Substitutions in a minibinder against a Bacillus DUF1934 domain-containing protein

Target sequence: MPPRQTEQIPVTIQIKTVIQQGDDTETYRLTAFGQYQQTATAAYLRYEEVMDGDVGNVKTTIKVSETETLILRNGAVKMRMVLRPGIEVSGTYHSPHGIMETVITAQEIDHSFNGQTNEGIINLTYDLNVQGTLAGTYHLEIKFKEEQI

Starting binder: RRSRIAIILAHIEILASFAERNADNPQFRRQARELRAFRAELIRAEAQDRNPGQIDDEQRERIRRRLRELLRRPGGGLLDIYRDLAGLPPPDRR

Backbone model:
Amino acid sequence: MPPRQTEQIPVTIQIKTVIQQGDDTETYRLTAFGQYQQTATAAYLRYEEVMDGDVGNVKTTIKVSETETLILRNGAVKMRMVLRPGIEVSGTYHSPHGIMETVITAQEIDHSFNGQTNEGIINLTYDLNVQGTLAGTYHLEIKFKEEQI
Amino acid sequence: RRSRIAIILAHIEILASFAERNADNPQFRRQARELRAFRAELIRAEAQDRNPGQIDDEQRERIRRRLRELLRRPGGGLLDIYRDLAGLPPPDRR
């Protein structure tokens, strides 16, 4: 029996990031292991990444709710991204050496979860501007499924 | 034809600008100059390229590796910012 509110499900996570600017594209892939949790108001996907050198780890939380998606990165750097479809949201990126101003404009947010198979997908599309420079249009496809072992 | 490395050029601009705003640190001042020079080198090389196929996946990775080398320092810094710019999840390591 899961907890009365929610139960965290261990998942394997496959993330494909496509960045576009003009005619240029870049594609990145990551396999991670983490936890998926659904509450009455939101779905949460959490995982941890090992950074190069002695920088340490970064913990990522993706929270999908009815009106917005929140992406938190915490560790060697700190970043809070708020995605609201069609809405331009200003934010900050905190490094140990200084702060950068960000502007994120989300275009599309989709999330689905199949409770029979414990598999799901999160799709995010957003523009990222940093200090007035367009870093690109980011397309994230986040697939996850219950860890069998 | 449009730039085949527009994303890398934008990321270099962001990193160089950050380093310039924090140039009280001599390391960042040096890195900003190196990043600006590298960006200019890439723009000139692409403008002179009469064969668009010369920038393939291997060449892109060579450019990215050179960029990471310019950004590397003990204790983090610009390299961490570049990783976040390269995508919310970090570059493929698996």

All structures and effects on binding here are computational predictions, not measurements.

1. Q: What do Ile5Val and Phe18Glu do to the starting binder? A: Predicted binding is far weaker, and the parent stays. Ile5 only grazed target Asp24, while Phe18, in helix 1, lay against target His97, Gly98 and Met100. Replacing that ring with a charge is the likelier cause, but the candidate cannot be placed reliably on the target.

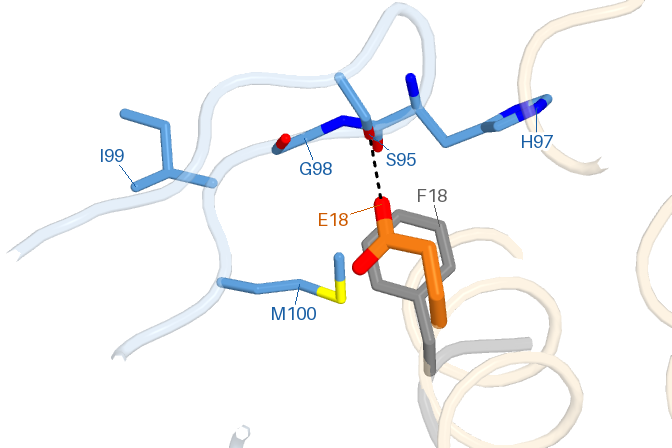
Phe18Glu beside target His97, Gly98 and Met100, with the old side chain gray, the new one orange and target residues blue. Dashes in these pictures mark polar contacts in a single prediction; the text follows the consensus of the predictions, so the two can differ.

2. Q: How does a candidate with Ser3Ala and Ile8Thr fare? A: The pair is predicted to be neutral and is not kept. Position 3 loses a faint contact with target Asp24. In helix 1, Thr8 hydrogen-bonds to target Glu26, which isoleucine only brushed, without evident benefit.

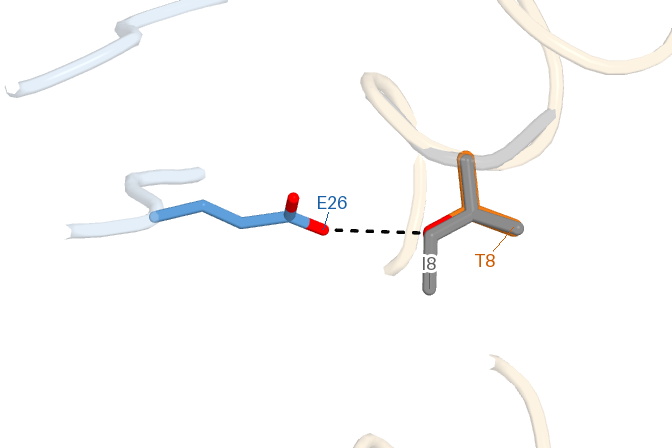
Ile8Thr with target Glu26.

3. Q: What follows from Ile7Val with Gly87Phe? A: Predicted binding is stronger, and this becomes the parent. Val7 still meets target Ile19, Gln20 and Glu26 and keeps a backbone hydrogen bond to Asp24. In the loop after helix 4, Phe87 reaches target Leu140, where glycine had no side chain to offer. Covering this hydrophobic strand residue plausibly helps, though neither substitution is tested alone.

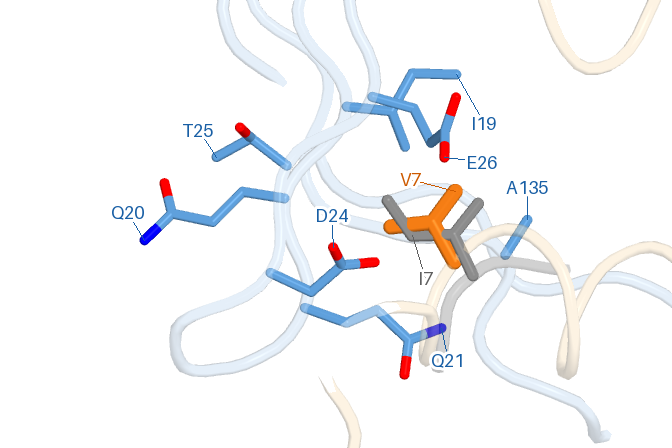
Ile7Val among target Ile19, Gln20, Gln21, Asp24 and Glu26.

4. Q: What about Val7Tyr and Gly75Asn? A: Predicted binding is essentially unchanged, so the parent stands. Tyr7 retains target Ile19, Glu26 and the Asp24 bond but leaves Gln20 and Gln21. In a loop, Asn75 loses glycine's backbone hydrogen bond to target His97. Position 7 seems tolerant of size.

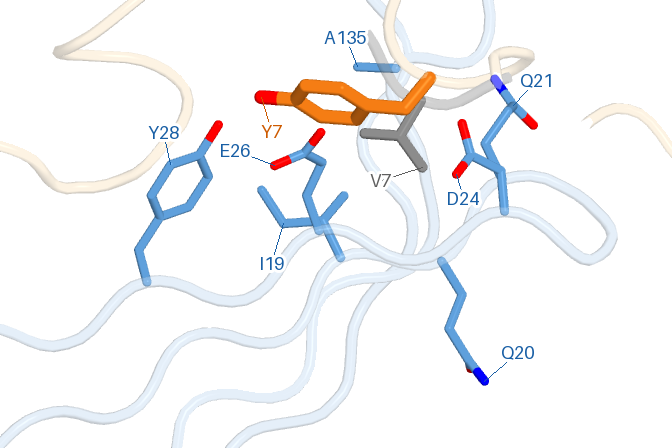
Val7Tyr near target Ile19, Asp24 and Glu26.

5. Q: What happens with Ile14Thr and Pro89Arg? A: This candidate is predicted to bind much more weakly and is dropped. Ile14, in helix 1, spanned target Val130, Thr133 and Ala135; the smaller, polar threonine keeps only Val130, and binder His11 also loses target Ala135. Loop residue Arg89 gains target Tyr28. Lost hydrophobic packing is a reasonable explanation, though removing the rigid proline may contribute.

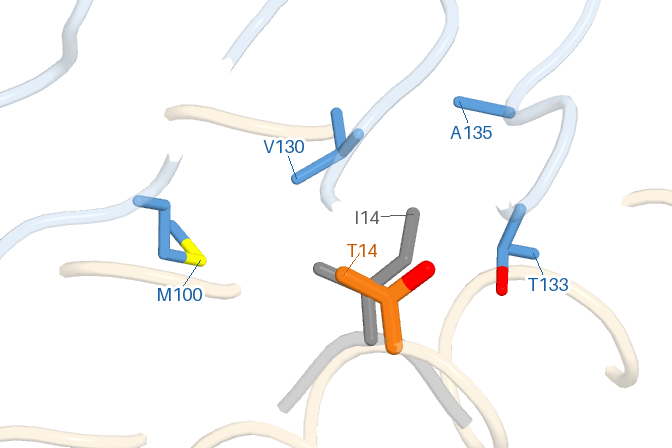
Ile14Thr facing target Val130, Thr133 and Ala135.

6. Q: And Ile14Ala with Leu88Gln? A: The pair is predicted to be deleterious and is discarded. Ala14 likewise reaches only target Val130, while the polar Gln88 largely gives up leucine's contact with target Tyr28. Both candidates that shrink position 14 suffer, suggesting it needs bulk, although each carries another substitution.

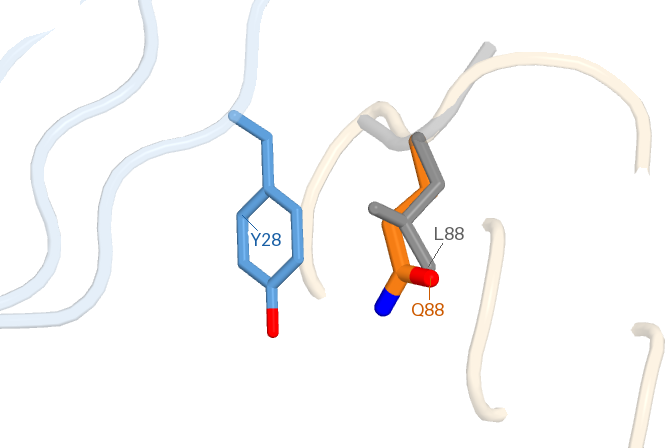
Leu88Gln beside target Tyr28.

7. Q: Where do Ile5Pro and Asp84Thr lead? A: Predicted binding holds level, and neither is adopted here. Position 5 still skims target Asp24. In helix 4, Thr84 trades aspartate's salt bridge with target Arg73 for a backbone hydrogen bond to it, keeps the hydrogen bond to Tyr93 and adds contact with Met51. These changes may offset each other.

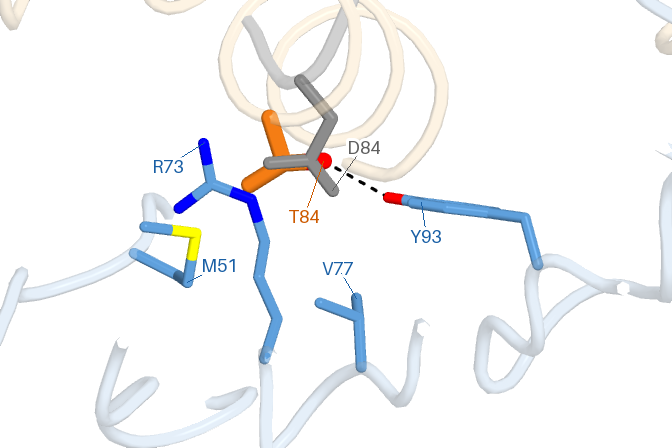
Asp84Thr with target Met51, Arg73 and Tyr93.

8. Q: What is the effect of Asp80Met and Phe87Tyr? A: It is predicted to be neutral, leaving the parent in place. Met80, in helix 4, settles against target Met51, Val55, Val77 and Pro96, a nonpolar patch that aspartate hardly engaged. Tyr87 shifts from target Leu140 to Ile15 and Thr17 and hydrogen-bonds to Tyr47. The added contacts bring no clear gain.

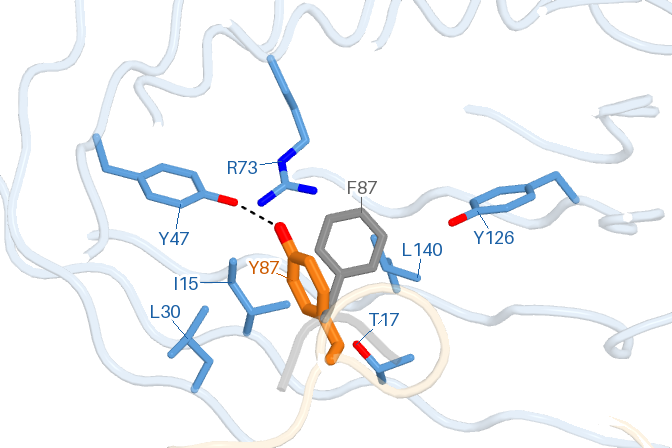
Phe87Tyr among target Ile15, Thr17, Tyr47 and Leu140.

9. Q: How do Asn22Gln and Arg72Val compare with the parent? A: Predicted binding is about the same, and they are set aside. Either amide at position 22 merely brushes target His97 and Gly98, and loop position 72 makes no lasting contact, so little changes at the interface.

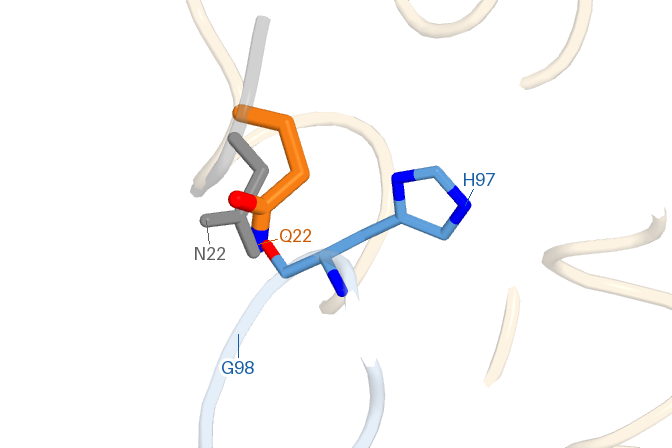
Asn22Gln near target His97 and Gly98.

10. Q: What comes of Ile5Gly with Arg21Gln? A: The candidate is predicted to bind about as tightly as the parent, which remains. Gly5 forms a backbone hydrogen bond to target Asp24. Gln21, in helix 1, hydrogen-bonds to target Gln131, against which arginine rested. Such peripheral bonds may do little more than replace bonds to water.

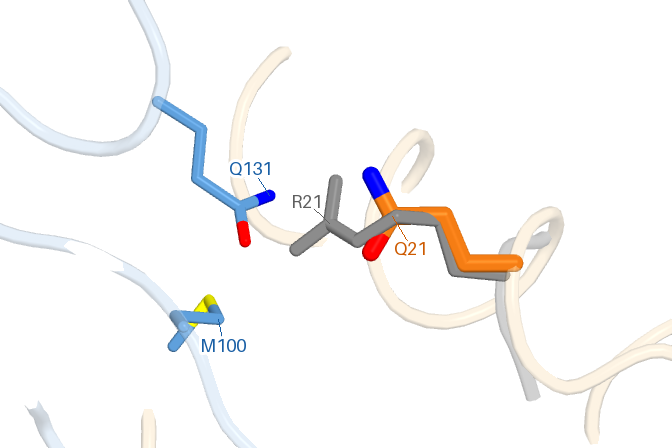
Arg21Gln with target Met100 and Gln131.

11. Q: What if His11Phe accompanies Asp84Thr? A: The pair is predicted to be beneficial and gives the new parent. Phe11, in helix 1, loses histidine's hydrogen bond to the backbone of target Ala135 but lies against both Ala135 and Ile19, nonpolar strand residues suited to its ring. Thr84 repeats its contacts from candidate 7. That candidate's neutrality points toward Phe11, without isolating it.

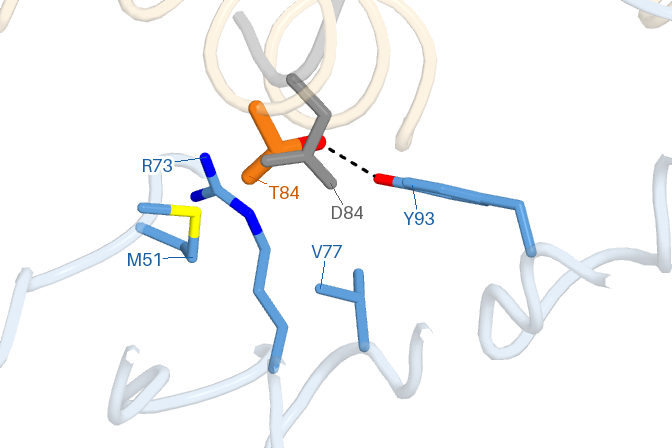
Asp84Thr beside target Met51, Arg73, Val77 and Tyr93.

12. Q: How does Glu13Asn with Leu85Val turn out? A: Predicted binding is weaker, so both are left behind. Asn13 hydrogen-bonds to target Thr133, which glutamate leaned against. In helix 4, Val85 keeps the backbone hydrogen bond to target Tyr138 but loses Tyr93, and neighboring contacts shift. The shorter, branched valine may fit this helical site poorly, though Asn13 could share responsibility.

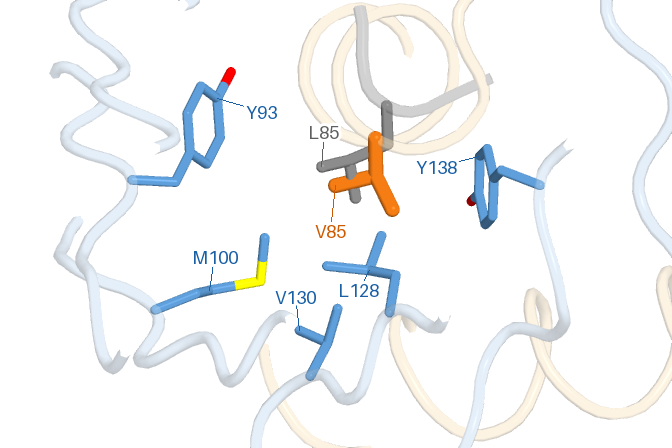
Leu85Val with target Tyr93 and Tyr138.

13. Q: What do Ala10Gln and Arg21Gln bring? A: Predicted binding scarcely moves, and the parent is retained. In helix 1, Gln10 reaches target Gln21 and Thr133 and hydrogen-bonds to the Leu134 backbone, all of which alanine only approached. Binder Gln21 again bonds to target Gln131. The extra polar contacts show no net advantage.

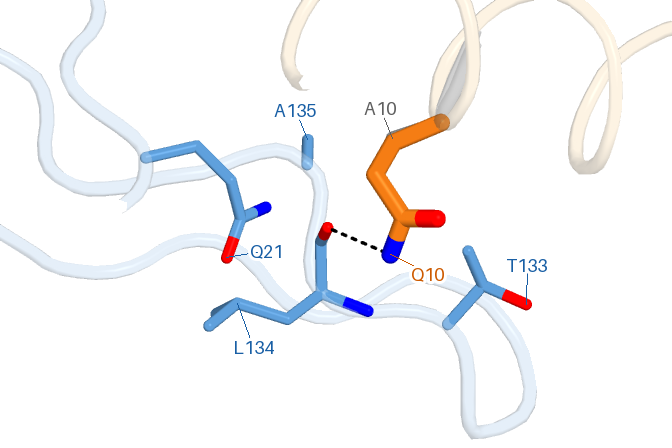
Ala10Gln among target Gln21, Thr133, Leu134 and Ala135.

14. Q: And when Arg21Gln comes with Arg4Leu? A: This pair is predicted to be neutral and is not carried forward. Loop position 4 stays on the fringe near target Asp24, and the hydrogen bond to target Gln131 recurs. Position 21 apparently accepts glutamine as readily as arginine.

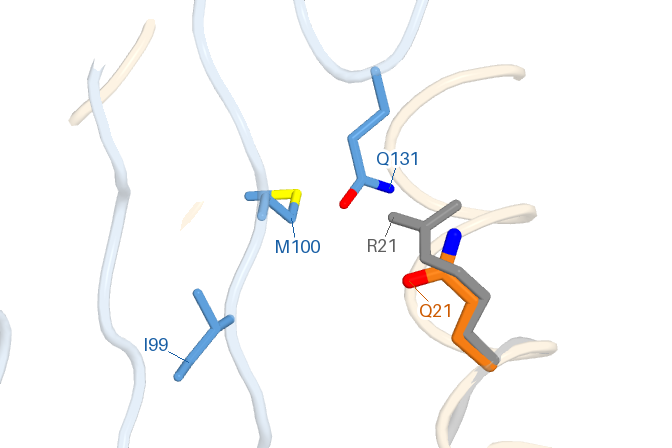
Arg21Gln near target Ile99, Met100 and Gln131.

15. Q: What results from Phe11Tyr and Arg68Phe? A: Predicted binding is comparable to that of the parent, which stays. Tyr11 keeps target Ala135 and exchanges the Ile19 contact for a hydrogen bond to Tyr138. Position 68, in helix 3, has no stable contact either way. Both rings seem acceptable at 11.

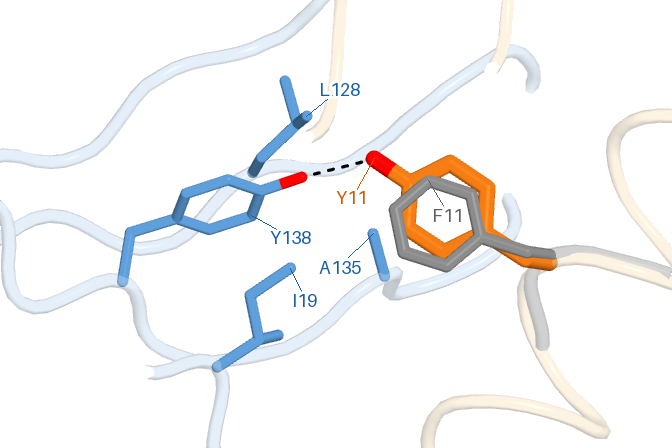
Phe11Tyr with target Ile19, Ala135 and Tyr138.

16. Q: What about Phe11Tyr with Phe87Ser? A: The candidate is predicted to bind far more weakly and is dropped. Tyr11 again bonds to target Tyr138, this time touching Ile19 rather than Ala135. In this parent Phe87 covers target Ile15, Ile71 and Leu140, whereas the small, polar serine meets only Thr17. Since Tyr11 was tolerated in candidate 15, losing the ring at 87 is the probable cause.

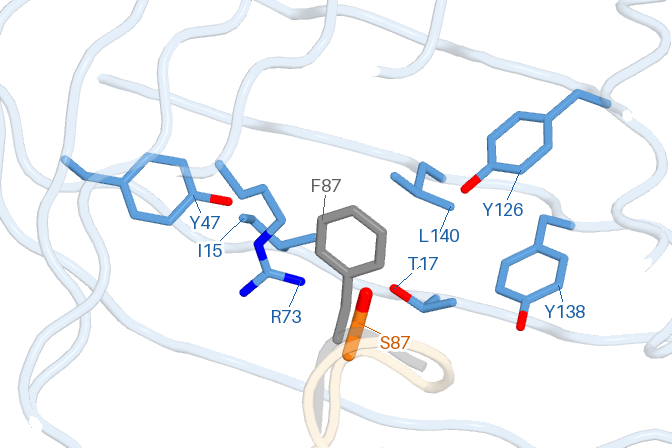
Phe87Ser among target Ile15, Thr17 and Leu140.

The best design is candidate 11, carrying Ile7Val, His11Phe, Asp84Thr and Gly87Phe. It has a confidently modelled interface and is predicted to bind far more tightly than the start.

Final binder: RRSRIAVILAFIEILASFAERNADNPQFRRQARELRAFRAELIRAEAQDRNPGQIDDEQRERIRRRLRELLRRPGGGLLDIYRTLAFLPPPDRR

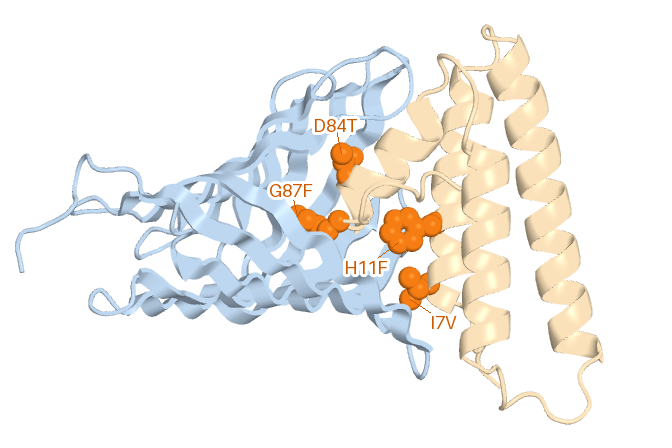
The final complex, with the target pale blue, the binder pale orange and side chains that differ from the start as orange spheres.

The predictions favor hydrophobic coverage by two parts of the binder. Helix 1 supplies an aromatic ring at 11 near target Ile19 and Ala135, isoleucine at 14 across target Val130, Thr133 and Ala135, and phenylalanine at 18 against target His97, Gly98 and Met100. Helix 4 and the following loop supply leucine at 85 against target Tyr93 and an aromatic ring at 87 near target Ile15 and Leu140, with threonine or aspartate at 84 bonding to target Arg73 and Tyr93. Binder Arg60 and Arg64 form salt bridges with target Glu26, but were never varied.

As far as paired substitutions can show, the predictions disfavor smaller or polar replacements at 14, 18, 85 and 87, and offer little reward for extra hydrogen bonds at the edges.